Client: The target is a bacterial DUF433 domain-containing protein.

Target sequence: MSALVTVHIHLDNAGVAWIDDSNIKVIEVVLDKLAHGWNPEEIHAQHPQLSLAQIHAALSYYYDHQLDIDRAIEQELREVERMKPAVTQSALRKRLRATGQLP

Starting nanobody: QVQLVESGGGLVQAGGSLRLSCTASGYPVDLLEMAWYRQAPGKERELVAAIKTNDRLDYADSVKGRFTISRDNTKNTVSLQMDSLKPEDTAVYYCNALKHGRFGLKDEEFWGQGTQVTVSS

Structure prediction before any mutation:
């Protein structure tokens, strides 16, 4: 059973945050924002099954946990680069540096 | 470390049924995203069915209405009930588990050895 964290956001038993009863995790919306620099309307265009209210709720959750989420994403990026320095990873890293979220 | 063991594969005639079982050890299945994939000779491995950590189910269009994924937390198993089997369902079926890291980021993925399902006409 999920526990409601805020309007539209539920945590499951594994601690994963989900957007209502959708198959979309909060982190997927966050990564869309961070990797592409999309605003909520652009995210909505890519996920028309989600309402703007749901997208804003996911982003609100992100900002409430931003330091921890950013550190977790940075840690994952360092692990991938250590094992396989792929060009596709550099786009996300460049976006994060441009926004001041990585050095 | 999660280990996955599949069972229940075999030979069955078209229209028949099989039930696949996947037993996990080392971690509770209700904290894993569990899935069944299949791969026919010469084809790419494809998702068949998944059960998410929030209990949501996902099915490939080709199996909707015929296959049912379920989880038994007491036995730490995930099952795939396959009804109305067709020759095109012939494939090696693999159990898959995804353990989530912090905030739902992907962490570790585990695969079983696979079990052969052969549907004769």

Consultant: All structures and outcomes here are computed rather than measured, with each effect judged by comparing predicted interfaces.

Client: What does N54Y/K106E do to the nanobody?

Consultant: Predicted affinity is lower. In the parent, N54 in CDR2 rests on target W18, and K106 in CDR3 grazes target E76. The variant cannot be placed reliably, so crowding by tyrosine and repulsion between glutamates are only possibilities.

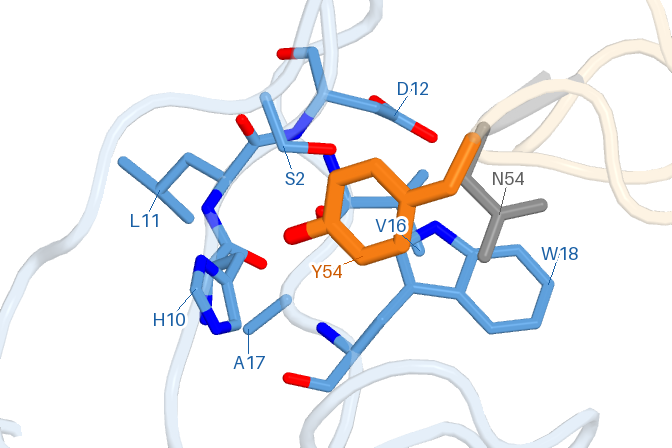
N54Y is overlaid on the parent's pose near target D12 and W18, with the old side chain gray, the new one orange and target residues blue. Dashes in these pictures mark polar contacts in a single prediction; the discussion ignores those that don't recur across predictions.

Client: What about K106S/E108T?

Consultant: This variant has higher predicted affinity and becomes the parent. S106 hydrogen-bonds to target E76 and touches target S90; a short hydroxyl may meet that carboxylate more readily than a flexible lysine. Binder D30 and T53 also gain backbone hydrogen bonds to target N13. Position 108 has no lasting contact either way, though neither swap is tested alone.

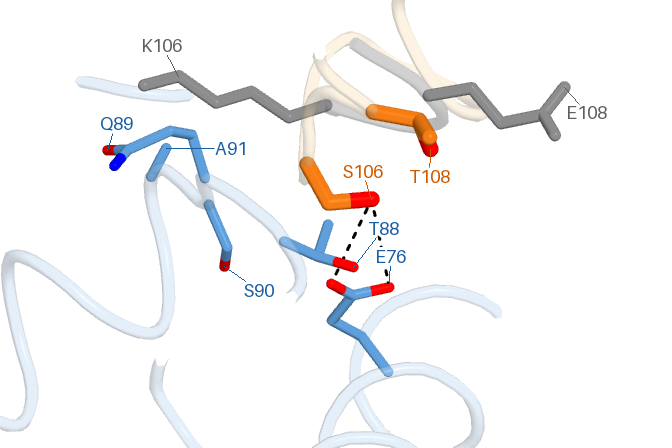
K106S/E108T is shown with target E76, Q89 and S90.

Client: And K52Q/G104V?

Consultant: Predicted affinity drops. Binder position 52 loses only a faint contact with target N23. V104 leans on target E76, whereas glycine skimmed target V16, K25 and I27. The pose shifts and binder F103 leaves target D68, perhaps because CDR3 must accommodate the branched valine.

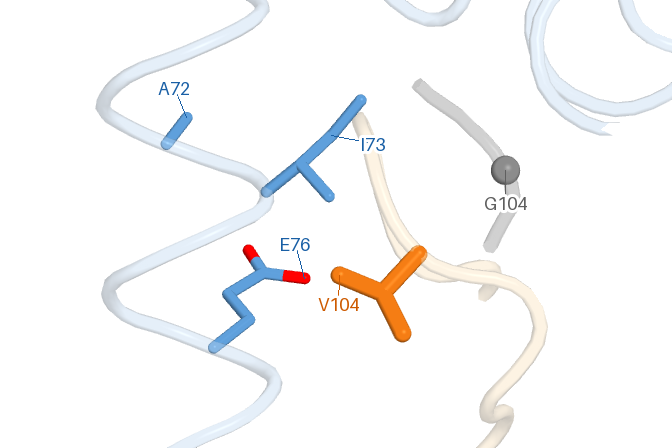
G104V appears near target A72, I73 and E76, with the parent overlaid on the new pose.

Client: How does G104K fare alone?

Consultant: It gives much lower predicted affinity. The glycine's light contacts give way to an uncertain pose. I infer that a long, positive side chain fits poorly in the space beside target K25.

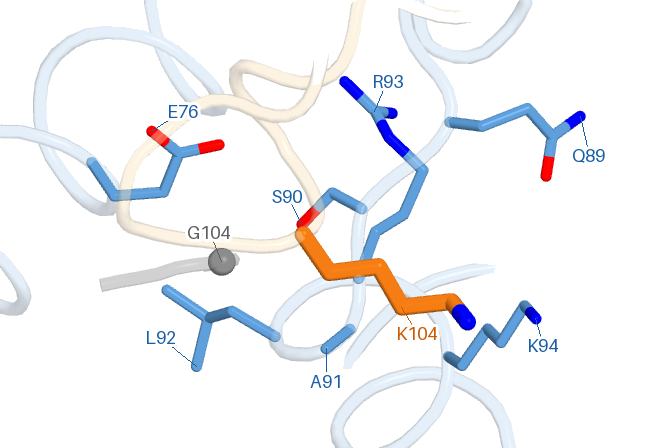
G104K is overlaid on the parent's pose near target E76, S90 and A91.

Client: What happens with N54R?

Consultant: Predicted affinity is much higher, and the swap is kept. Asparagine lay against target D12 and W18; arginine reaches target H10 and forms a salt bridge with target D21. Its length and positive charge plausibly suit this acidic area. Binder T53 and H100 now contact W18, although T53 loses its hydrogen bonds to target D12 and N13.

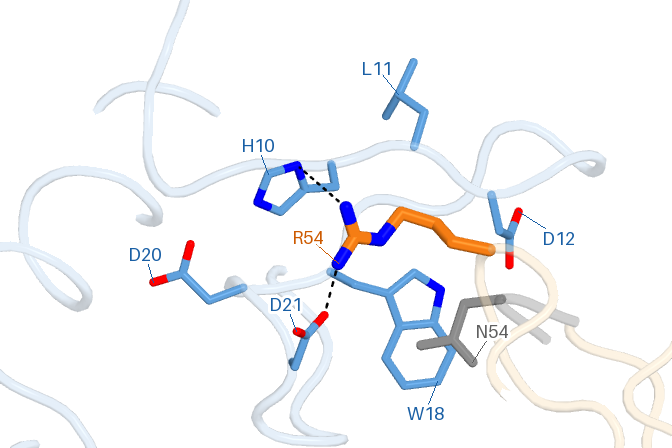
N54R is shown among target H10, D12, W18 and D21.

Client: What does G104A do?

Consultant: Predicted affinity falls sharply. In this parent, the G104 backbone hydrogen-bonds to target K25. Alanine loses that bond, while neighboring F103 leaves target D68 and L105 leaves target I27 and A72. Since a methyl group is enough to do this, the loop probably depends on glycine's small size or backbone freedom.

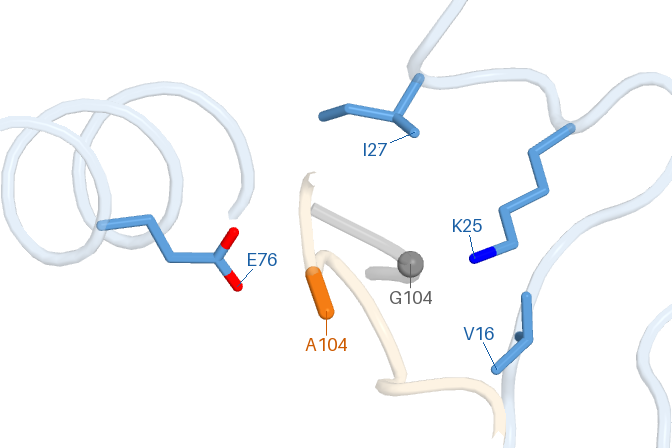
G104A is shown beside target K25, I27 and E76.

Client: How about R102Y/L105P?

Consultant: The variant is far lower in predicted affinity and has no dependable pose. The parent's R102 only brushes the target, but L105 nestles against target I27, L31, A72 and I73 and bonds backbone to backbone with target A91. Proline lacks leucine's reach and a backbone NH, making it the likelier culprit.

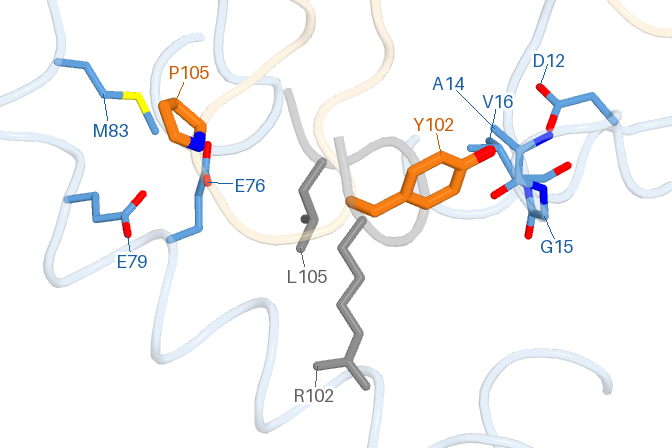
R102Y/L105P is overlaid on the parent's pose near target V16, E76 and E79.

Client: And D30L/L31A/H100Q?

Consultant: Predicted affinity rises, and all three swaps carry forward. Where H100 lay on target W18, Q100 hydrogen-bonds to target D12 and K25 and touches V16. Its amide can both donate and accept, which suits that acid and base. In CDR1, L30 adds packing against target N13, while A31 retains contact with target A14. Binder T53 regains its bonds to D12 and N13, though R54 loses its salt bridge. No swap can take sole credit.

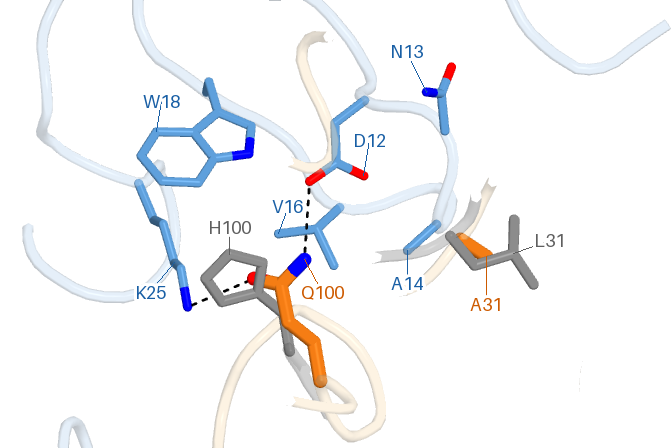
L31A/H100Q is shown with target D12, A14, V16 and K25.

Client: What comes of T53Y/F103S/L105V?

Consultant: Much lower predicted affinity, with no reliable placement. In the parent, T53 bonds to target D12 and N13, F103 covers target D68, I69 and A72, and L105 fills the adjoining hydrophobic patch. Enlarging the threonine while shrinking both hydrophobic residues probably disturbs both regions.

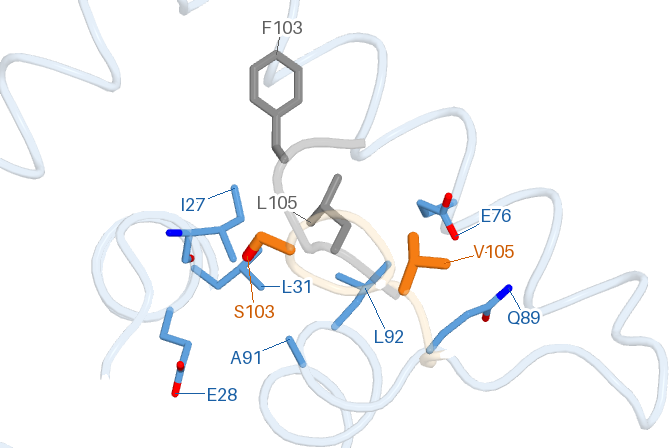
F103S/L105V is overlaid on the parent's pose near target I27, L31 and E76.

Client: What about K52N?

Consultant: Predicted affinity is essentially unchanged, so the parent stays. Neither lysine nor asparagine holds a steady target contact here, which may explain the tolerance.

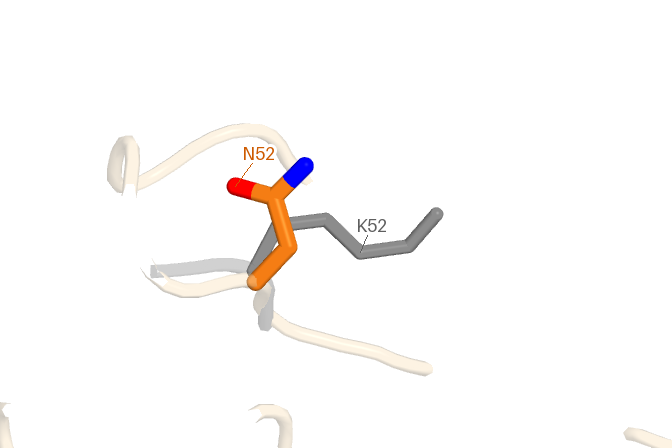
K52N is shown with no target residue close enough to draw.

Client: And D55G/G104N/T108N?

Consultant: Predicted affinity is far lower, and the pose is unresolved. The parent's D55 hydrogen-bonds to target N13, which a glycine cannot do through a side chain, while T108 has no stable partner. Replacing G104 fits the earlier losses there, though its share cannot be separated.

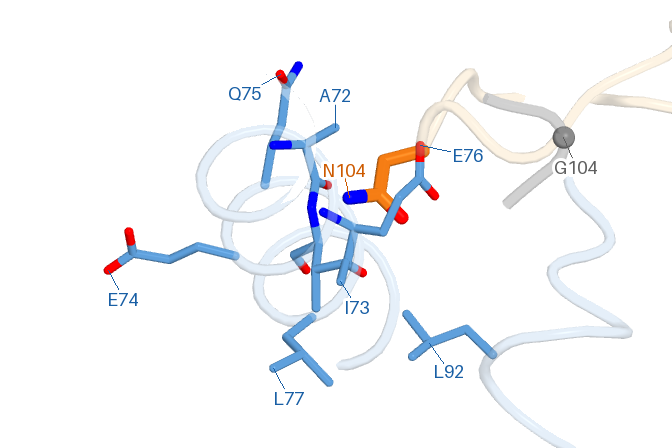
G104N is overlaid on the parent's pose near target A72, I73 and E76.

Client: How does L30E/R56K/D107K compare?

Consultant: Predicted affinity stays about level, and the parent is retained. E30 keeps leucine's packing and backbone bond with target N13. K56 loses arginine's bond to the target D21 backbone, R54 loses one to target N23, and K107 brings like charge near target K25. The contacts don't explain why this costs so little.

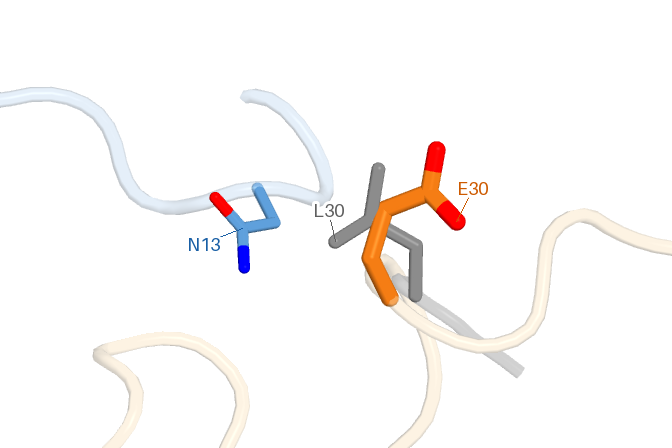
L30E is shown beside target N13.

Client: What does T53N/R54M do?

Consultant: It lowers predicted affinity. N53 rests on target W18 instead of bonding to D12 and N13. M54 lies along target H10, L11 and D12, without arginine's hydrogen bonds to target N23 and the S22 backbone. Packing seems a poor substitute for polar bonds along these loops.

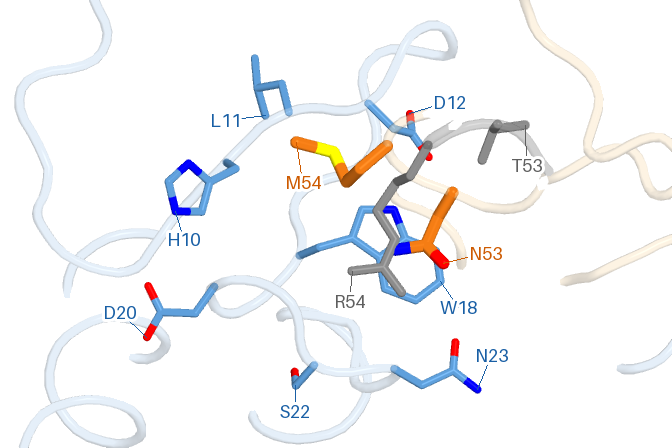
T53N/R54M is shown with target H10, D12, W18 and N23.

Client: And L30K/R54N/F103V?

Consultant: Predicted affinity drops steeply. N54 merely grazes target D12, reversing an earlier favorable swap, and K30 keeps only the backbone bond to target N13. V103 still meets target I69 and A72, but the pose shifts and binder S106 loses its bond to target E76. Losing arginine probably contributes, and the smaller valine may too.

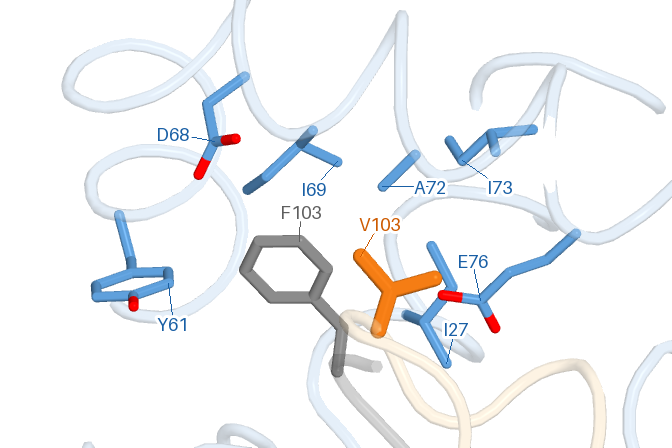
F103V is shown among target I27, I69, A72 and E76.

Client: What about A31Y/D107A/E109V?

Consultant: Here predicted affinity is much lower. A107 and V109, at previously little-engaged positions, gain backbone bonds to target Q89 and V87. However, Y31 sits on target N13 where alanine touched A14, and binder T53 loses its bonds to N13. The bulky ring may disrupt that loop's fit by more than the new bonds repay.

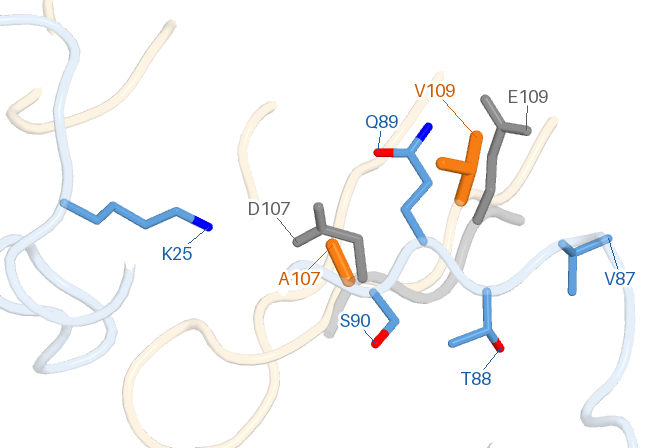
D107A/E109V is shown with target K25, V87 and Q89.

Client: How does Q100K/S106Q/D107L turn out?

Consultant: Its predicted affinity is far below the parent's. K100 still touches target V16 but loses the bonds to D12 and K25, Q106 loses serine's bond to target E76, and L107 finds no steady partner. A new salt bridge from binder R102 to target D68 apparently cannot compensate.

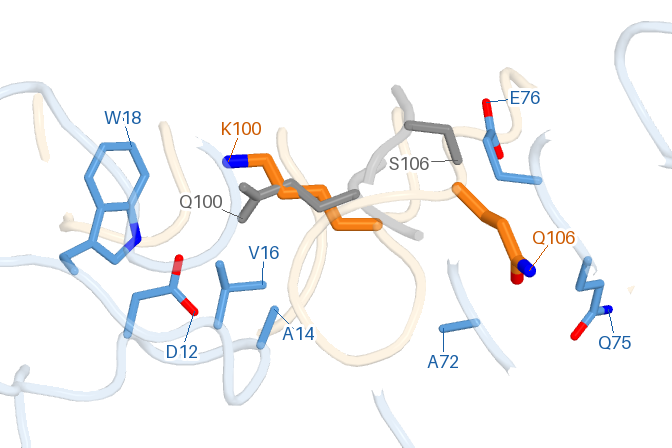
Q100K/S106Q is shown with target D12, V16 and E76.

Client: And Q100L/D107E?

Consultant: Predicted affinity goes down. E107 forms a salt bridge with target K25, which aspartate only brushed, and a backbone bond with target Q89. L100 keeps contact with target V16, but its side chain cannot hydrogen-bond to D12 or K25, a loss that seems to outweigh those gains.

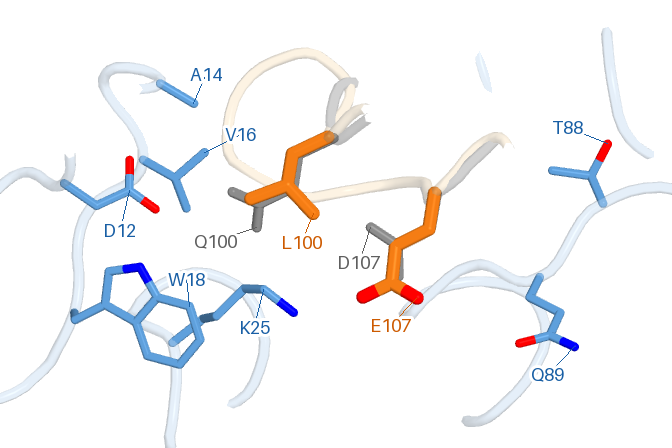
Q100L/D107E is shown with target D12, V16, K25 and Q89.

Client: What does Q100Y do alone?

Consultant: Predicted affinity is lower. Tyrosine spreads over target V16, W18 and K25 without glutamine's hydrogen bonds, and binder R54 comes off target D12. This isolated swap suggests that well-placed polar bonds matter more here than added surface.

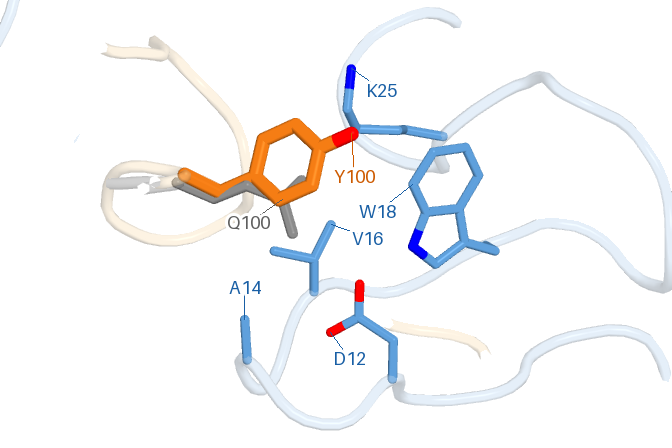
Q100Y is shown among target D12, V16, W18 and K25.

Client: Which design is best overall?

Consultant: The one carrying D30L/L31A/N54R/H100Q/K106S/E108T. Its predicted affinity is much higher than the starting nanobody's, and its interface is modelled with confidence.

Final sequence: QVQLVESGGGLVQAGGSLRLSCTASGYPVLALEMAWYRQAPGKERELVAAIKTRDRLDYADSVKGRFTISRDNTKNTVSLQMDSLKPEDTAVYYCNALKQGRFGLSDTEFWGQGTQVTVSS

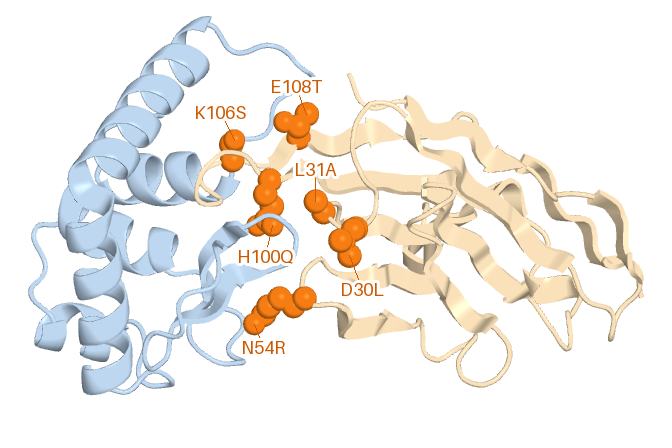
The final complex shows the target in pale blue and the binder in pale orange, with side chains that differ from the start as orange spheres.

Client: So what does this target want from a binder?

Consultant: The predictions favor polar partners along its loops and strands: T53 for target D12 and N13, the long donor R54 for target S22 and N23, and the Q100 amide between target D12 and K25. Against its helices, they favor large hydrophobic side chains, F103 on target I69 and A72 and L105 on target I27, L31 and I73, with glycine between them and a small hydroxyl at 106 for target E76. Single swaps support R54, Q100 and G104; the rest is inferred from contacts and combined swaps.

Binder positions 30 and 52 look more tolerant. The predictions argue against a side chain at 104, probably against bulk at binder position 31 or shrinking 103 and 105, and against trading the hydrogen bonds at 53, 54 or 100 for packing alone.